# Side-chain edits in a minibinder against an FCP1 homology domain

The target was an FCP1 homology domain-containing protein from Candidatus Colwellbacteria.

Target sequence: MSYSLFIFDLDGVLVESWIQNFAQGDFTWLSRKIPLVKHMFLDGAELAERIVGIPPTIKKDIGAWIDENVQRTGILTDRSLFGVEKILLNDSKKDWLNHLAFIQVRESVLNKHMKKPTRQNFFISSHVKPHPKILENLTKTTSHPENVLIVDDNAEFLKIANTSPFCFGTLPISQGTDILNTALNTKLVRTS

Starting binder sequence: MSDRDEVLEELREFLKELSPEEIRQFIPFLKKAAKNSDSPERFAEVIDIAERAEDERERRRRRR

Here is the predicted structure of the unmutated complex.
């Protein structure tokens, strides 16, 4: 069965970044109780990342596959547009903002520094993973959620996305390259 | 004003909106990221800014 749309997380999926460790680390239980705390720490982390000056790099094999499949690929990330644009610019992928089938980023005061794309299926969410409302915009884009594959490293988010009422296809990135390659119908993608 | 200077100023403004307790939770995360980085020296300025912000906020609180 082939999928009509592939939705990728950024941190921990398309890129390796120290921000992914923050979201998965000791602060996860606190951010579930106080969602504003997670928003604040993500803003601080993105600012710090820009100052440190070591932007994360998009994984080469997945990035090349996306370049050839932009019309059926999307990004759903807890990063703000500020944090996303820097990654894309540094990897010469800023055209993804205009051409990916779906893009959703986090609402943030940092977005005031960015020119918002004027296009369909670009969304800004006031929620962060694993909150179920983060999936509402994606739900509106399809009548067949089982044909959408969400690739993420957040197991709780994937469980929510895979069950009622959302019922998306899901793939934990930790399941490895062979399963991802089968889902993408390709032999060249590595997640390393 | 350079892009880096603008981001540094934004970080300082961000830290002003946090309590000392919140900054105290943020600092260990930065230090862990630095320790795990191939270029830990690049985190020094961000960590210093956060530590000074924590100290300033804590001093302000003690005066109340």
């Amino acid at each position: 069965m082939s999928y009509s749309l592939f939705i990728f997380d950024l941190d921990g999926v398309l890129v390796e970044s120290w921000i992914q460790n923050f979201a998965q680390g000791d602060f996860t239980w606190l951010s579930r109780k106080i969602p504003l705390v997670k928003h604040m720490f993500l803003d601080g982390a993105e600012l710090a990342e820009r100052i440190v000056g070591i932007p994360p790099t998009i994984k080469k094999d997945i990035g090349a596959w996306i370049d050839e499949n932009v019309q059926r690929t999307g990004i759903l990330t807890d990063r703000s547009l500020f944090g996303v644009e820097k990654i894309l610019l540094n990897d010469s992928k800023k055209d993804w903002l205009n051409h990916l089938a779906f893009i959703q980023v986090r609402e943030s005061v940092l977005n005031k520094h960015m020119k918002k794309p004027t296009r369909q299926n670009f969304f800004i969410s006031s929620h962060v993973k694993p909150h179920p409302k983060i999936l509402e915009n994606l739900t509106k884009t399809t009548s067949h959620p089982e044909n959408v594959l969400i690739v993420d490293d957040n197991a709780e988010f994937l469980k929510i996305a895979n069950t009622s009422p959302f019922c998306f296809g899901t793939l934990p990135i930790s399941q490895g390259t062979d399963i991802l390659n089968t889902a993408l119908n390709t032999k060249l993608v590595r997640t390393s | 004003m350079s892009d880096r200077d603008e981001v540094l100023e934004e970080l300082r403004e961000f830290l002003k909106e946090l309590s000392p307790e919140e900054i105290r939770q943020f600092i260990p995360f930065l230090k862990k990221a630095a320790k795990n980085s191939d270029s830990p020296e690049r985190f020094a300025e961000v960590i210093d800014i956060a530590e000074r912000a924590e100290d300033e906020r804590e001093r302000r609180r003690r005066r109340r």

All structures and binding outcomes described here were predicted by computation, and none was measured in an assay.

## Leu8Thr + Arg42Phe

In the starting binder, the initial template, Leu8 in helix 1 packed against target Ile51. Arg42 in helix 3 lay against target Val52 and Ile54 and hydrogen-bonded to the Val52 backbone. For target binding, Leu8Thr + Arg42Phe was predicted to be detrimental, and the template was kept. The design had no reliable pose. Threonine offers less nonpolar surface and phenylalanine cannot donate the hydrogen bond, so either edit could have been responsible.

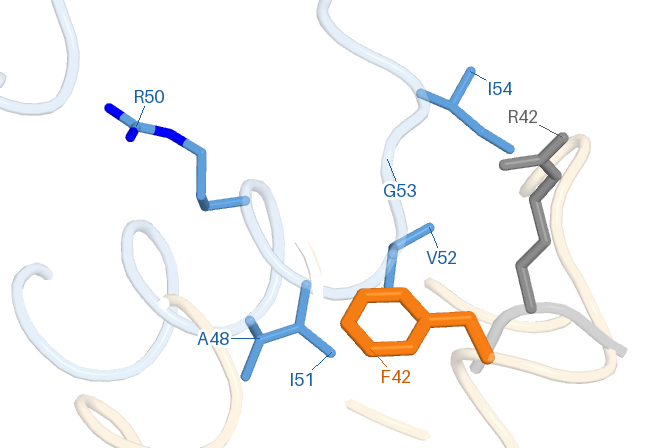
Arg42Phe overlaid on the template's pose near target Ile51, Val52 and Ile54, with the old side chain gray, the new one orange and target residues blue. Here and below, any dashes link polar atoms that lie close in one sampled model; the text goes by what most predictions agree on, which may be fewer bonds.

## Asp3Glu

Binder Asp3, early in helix 1, formed a salt bridge with target Arg50. Given Asp3Glu, the binder was expected to bind better, and this design became the template. Glu3 kept the bridge, and its extra methylene may have let the carboxylate reach the arginine more comfortably.

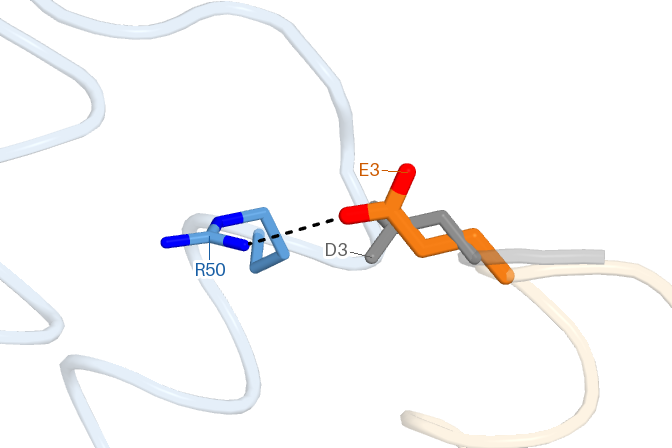
Asp3Glu beside target Arg50.

## Phe14Gln + Glu22Gln + Gln25Val + Ser39Tyr

Binder Phe14 in helix 1 rested on target Met40, Asp43, Gly44 and Leu47. In helix 2, Glu22 grazed target Val37, Met40 and Phe41, and Gln25 packed against Phe41. Loop residue Ser39 made marginal contact with target Ile54. With these edits applied, predicted binding was enhanced, and all four were carried forward.

Val25 added target Leu30 to its Phe41 contact, and Tyr39 settled against Ile54. Gln14 only brushed target Leu47 and Val109, Gln22 remained peripheral, and binder Arg42 lost its backbone hydrogen bond in this model. The new hydrophobic packing may have outweighed the losses, but no single edit could be credited.

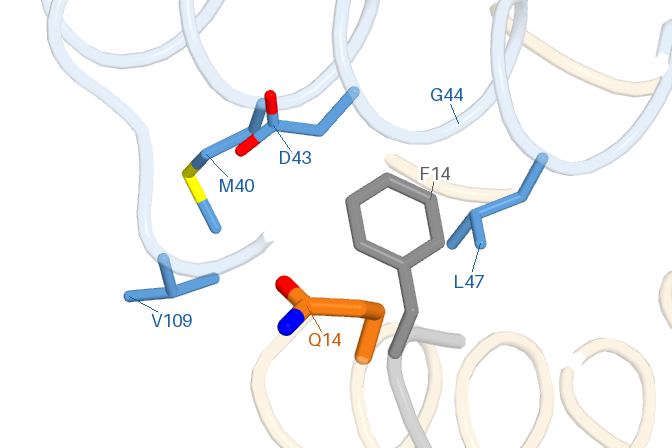
Phe14Gln with target Met40, Asp43, Gly44, Leu47 and Val109.

## Ala33Thr

Binder Ala33 in helix 2 sat against target Trp18. In terms of modelled binding, Ala33Thr was detrimental and was discarded. Thr33 still touched Trp18, so the contacts did not explain the result. A β-branched, partly polar side chain may fit this helical position less well than a methyl group.

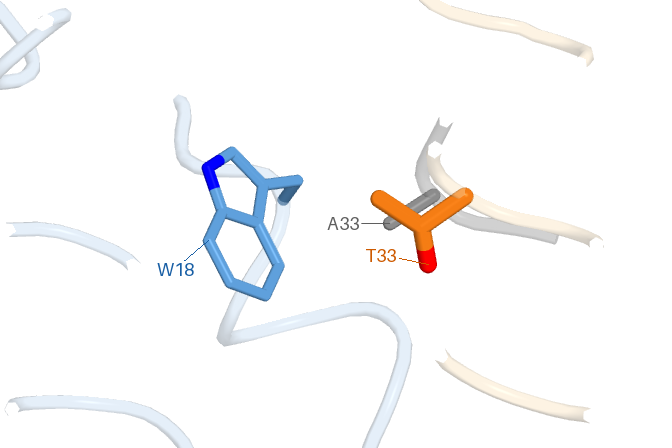
Ala33Thr beside target Trp18.

## Leu8Ile

Binder Leu8 contacted target Ile51. With Leu8Ile, the binder was predicted to bind better, and the edit entered the template. Ile8 had the same partner. Since the two residues are isomers, the gain plausibly came from shape, although the contacts revealed no difference.

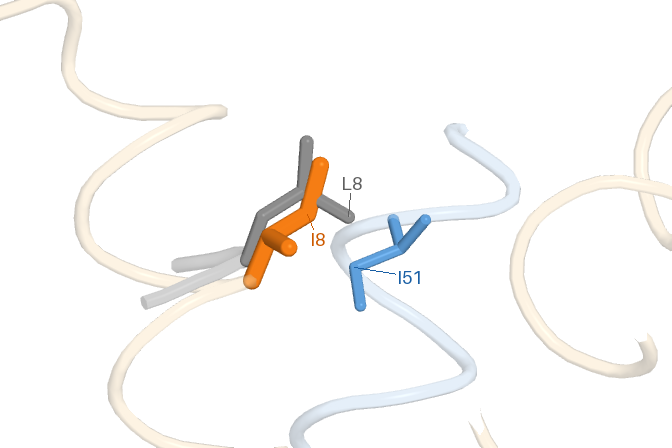
Leu8Ile beside target Ile51.

## Phe43Asn

Binder Phe43 in helix 3 packed against both Trp18 and Val52 of the target. With Phe43Asn applied, computed binding was sharply reduced, and the edit was rejected. No dependable pose emerged. A small polar amide probably could not fill the hydrophobic space occupied by the ring, and it may also have destabilized the binder's helix.

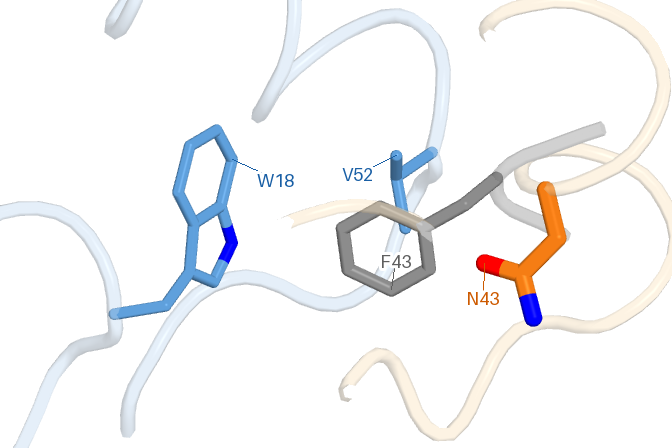
Phe43Asn overlaid on the template's pose, with target Trp18 and Val52.

## Glu10Leu + Glu17Met

In binder helix 1, Glu10 lay against target Leu47 and Leu110 and formed a salt bridge with Lys112, while Glu17 lay against target Met40. The pair of edits was predicted to be beneficial for binding, and both joined the template.

Leu10 packed on Leu47 and Met17 on Met40. The salt bridge disappeared, as did a contact between binder Phe29 and target Trp18. Nonpolar side chains probably suited these hydrophobic partners better than carboxylates, which are costly to shield from water. The individual contributions were not resolved.

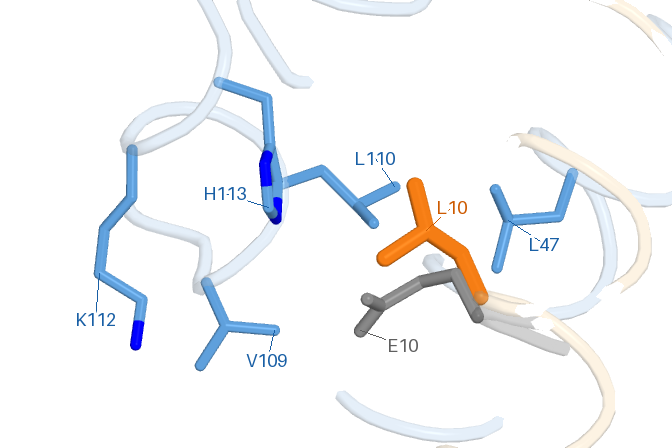
Glu10Leu with target Leu47, Val109, Leu110, Lys112 and His113.

## Val7Gly + Phe43Tyr

Binder Val7 in helix 1 nestled against target Leu47, Arg50 and Ile51, and Phe43 spanned target Trp18 and Val52. Given both edits, the binder was expected to bind worse, so neither was retained.

Gly7 scarcely reached Leu47 and Ile51, and Tyr43 kept Val52 but lost Trp18. Binder Glu3 gained packing on target Arg50 and a salt bridge with Lys86, and binder Arg4 gained contact with Ile51, apparently without compensating. Lost packing at either edited site, or glycine's low helix propensity, could account for the decline.

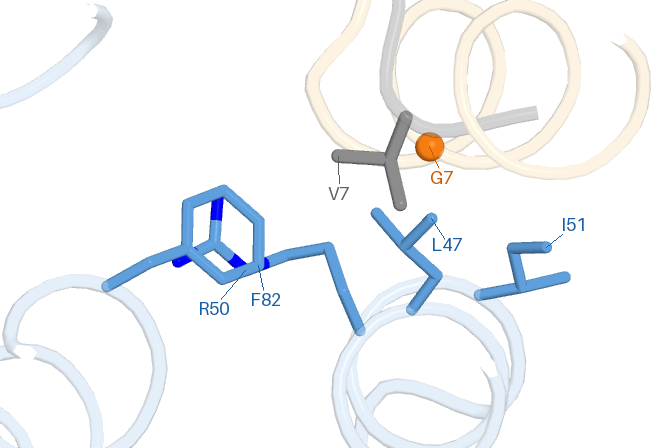
Val7Gly with target Leu47, Arg50, Ile51 and Phe82.

## Val7Asn

The template still had Val7 against target Leu47, Arg50 and Ile51. With Val7Asn applied, predicted binding was roughly maintained, and valine stayed. Asn7 lost Arg50 but preserved the packing on Leu47 and Ile51. This suggested that the position could accept a polar side chain of similar size.

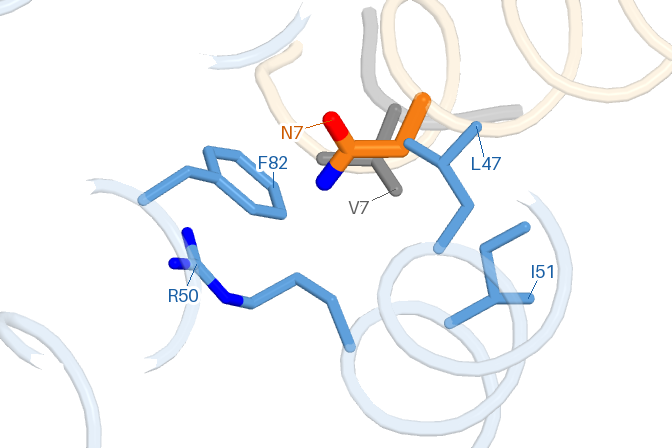
Val7Asn with target Leu47, Arg50, Ile51 and Phe82.

## Leu11Thr + Phe29Val + Phe43Tyr + Val46Phe

These edits involved all three binder helices. Leu11 contacted target Leu47 and Ile51, Phe29 contacted Phe22, Phe43 contacted Trp18 and Val52, and Val46 contacted Ala48 and Ile51. For binding, the combination was computed to be strongly detrimental, and it was dropped.

The binder could not be placed with confidence. Smaller side chains at 11 and 29 may have left gaps, while larger ones at 43 and 46 may have crowded the interface. The effects could not be separated.

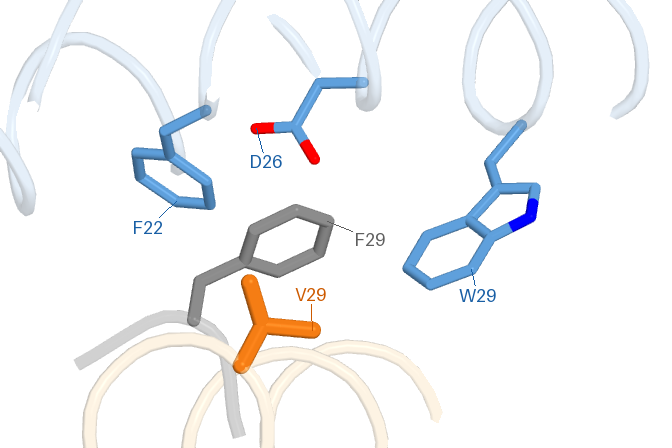
Phe29Val overlaid on the template's pose, with target Phe22, Asp26 and Trp29.

## Leu11Phe + Ser37Thr

Binder Leu11 in helix 1 packed against target Leu47 and Ile51, whereas loop residue Ser37 had no stable target contact. With Leu11Phe + Ser37Thr, the binder was predicted to bind better, and this design became the template.

Phe11 kept both partners and extended over target Gly44 and Ala48, while Thr37 reached target Trp18. Elsewhere, binder Lys32 gained a salt bridge with target Asp26, binder Tyr39 gained target Val52, and binder Phe26 lost target Ala45. Glycine and alanine leave a shallow space on a helix face that an aromatic ring could fill, though the added methyl of Thr37 may also have contributed.

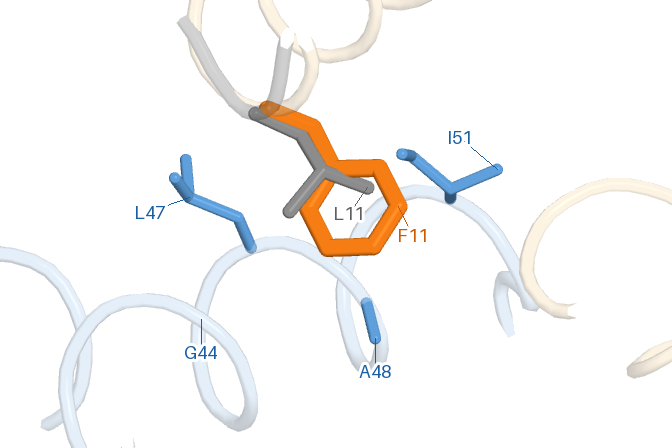
Leu11Phe with target Gly44, Leu47, Ala48 and Ile51.

## Glu3Ala + Phe26Gly + Phe29Trp + Tyr39Phe

Binder Glu3 paired with target Arg50. In helix 2, Phe26 packed against target Phe22, Phe41 and Gly44, and Phe29 against Phe22, Asp26 and Phe27. Tyr39 covered target Trp18, Val52 and Ile54. With these edits applied, modelled binding was greatly reduced, and the template was unchanged.

Ala3 made no lasting contact, and Gly26 merely skimmed target Phe27. Trp29 shifted to target Asn21, Phe22 and Gly25, and Phe39 retained only Ile54. Binder Val25 gained target Phe27, but binder Leu10, Lys32 and Thr37 lost their contacts with His113, Asp26 and Trp18, respectively. Removing the Phe26 ring from an aromatic cluster was a plausible cause, although it was not tested alone.

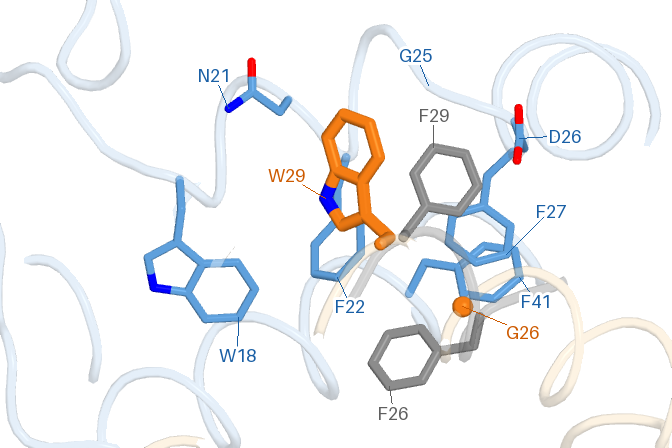
Phe29Trp and Phe26Gly with target Trp18, Phe22, Asp26, Phe27 and Phe41.

## Val25Ala

Binder Val25 in helix 2 touched target Leu30 and Phe41. As far as predicted binding went, Val25Ala was about neutral and was not adopted. Ala25 kept Phe41 and lost Leu30. Either the Leu30 contact contributed little or alanine's greater helix propensity offset its loss.

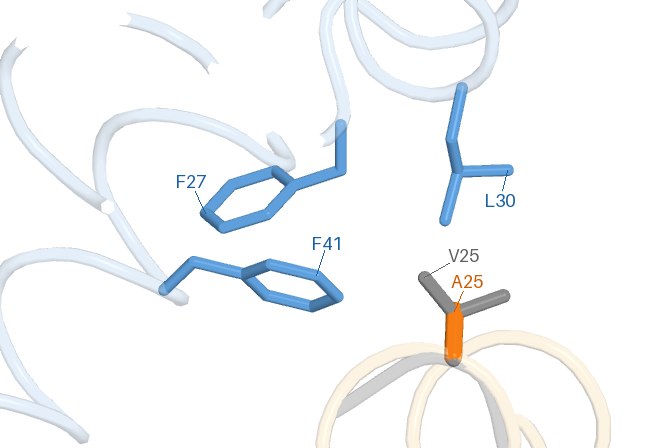
Val25Ala with target Phe27, Leu30 and Phe41.

## Lys32Gln

Binder Lys32 in helix 2 formed a salt bridge with target Asp26. Given Lys32Gln, the binder was expected to bind much as before, and lysine was kept. Gln32 had no persistent target contact, while binder Phe29 picked up target Gly25. The bridge probably added little, as is common for charge pairs that compete with water.

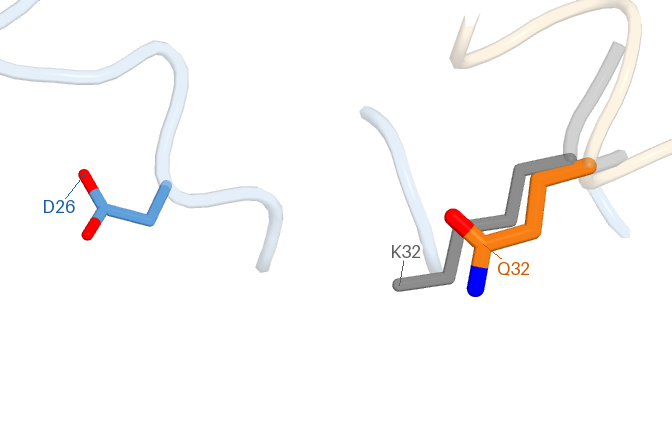
Lys32Gln beside target Asp26.

## Arg42Met

In the current template, binder Arg42 packed against target Val52 and Ile54 and once more hydrogen-bonded to the Val52 backbone. With Arg42Met applied, predicted binding fell steeply, and the edit was rejected. No credible pose was obtained.

Methionine resembles arginine's aliphatic stem but, like the phenylalanine tried earlier, lacks its charged, hydrogen-bonding tip. That group therefore seemed important. An earlier design had improved while losing the hydrogen bond, so charge or reach may also have mattered.

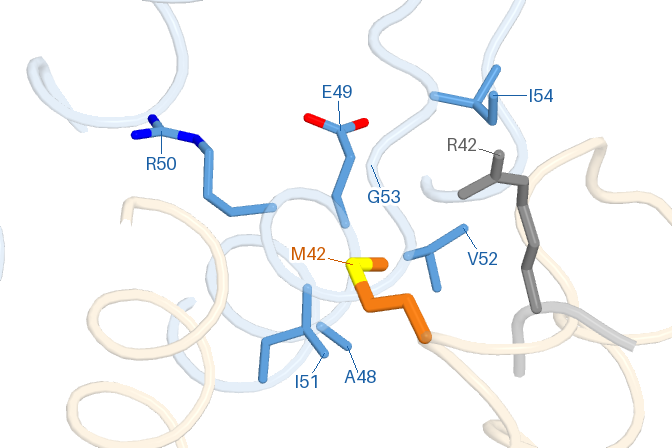
Arg42Met overlaid on the template's pose, with target Glu49, Ile51, Val52 and Ile54.

## Ile8Thr + Phe11Asn + Leu30Val + Asn36Asp

In binder helix 1, Ile8 touched target Ile51, and Phe11 covered target Gly44, Leu47, Ala48 and Ile51. In helix 2, Leu30 packed against target Phe22, and Asn36 lightly touched target Asn21. The combined edits were predicted to be highly detrimental to binding and were not kept.

The pose was again uncertain. Placing polar side chains at 8 and 11 probably weakened the hydrophobic packing around Ile51, but the shorter Val30 and charged Asp36 could have shared responsibility.

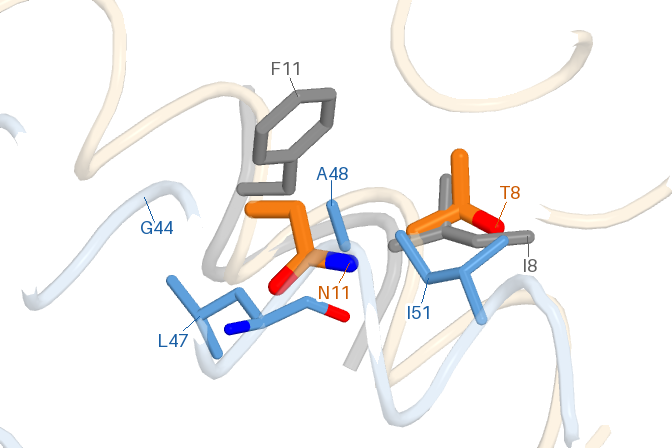
Phe11Asn and Ile8Thr overlaid on the template's pose, with target Gly44, Leu47, Ala48 and Ile51.

## Final design and target preferences

The best design carried Asp3Glu + Leu8Ile + Glu10Leu + Leu11Phe + Phe14Gln + Glu17Met + Glu22Gln + Gln25Val + Ser37Thr + Ser39Tyr. It was predicted to bind far better than the starting binder, with a confidently modelled interface.

Final binder sequence: MSERDEVIELFREQLKMLSPEQIRVFIPFLKKAAKNTDYPERFAEVIDIAERAEDERERRRRRR

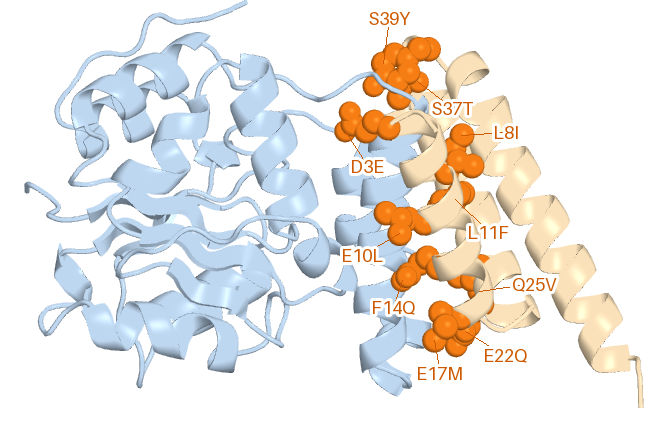
The final complex, with the target pale blue, the binder pale orange and side chains that differ from the start shown as orange spheres.

The predictions favored broad hydrophobic coverage of the target helix running from Met40 to Val52. On the binder, this meant isoleucine at 8 and, as parts of combined edits, phenylalanine at 11 and nonpolar residues at 10 and 17. The best design also kept Val46 against target Ala48 and Ile51, and Phe26, Phe29 and Leu30 around target Phe22, although none of these was tested singly.

Around target Trp18, Val52 and Ile54, the clearest predicted requirements were binder Phe43 and Arg42. Alanine was preferred to threonine at 33, and Thr37 and Tyr39 added packing nearby. At position 3, glutamate was favored over aspartate for pairing with target Arg50. Binder positions 7, 25 and 32 were more permissive, accepting asparagine, alanine and glutamine, respectively.

The predictions argued most directly against a small polar residue at 43 and a purely nonpolar replacement for Arg42. With less certainty, because the edits came in groups, they also disfavored glycine at 7 or 26, small polar residues at 8 or 11, and tyrosine at 43.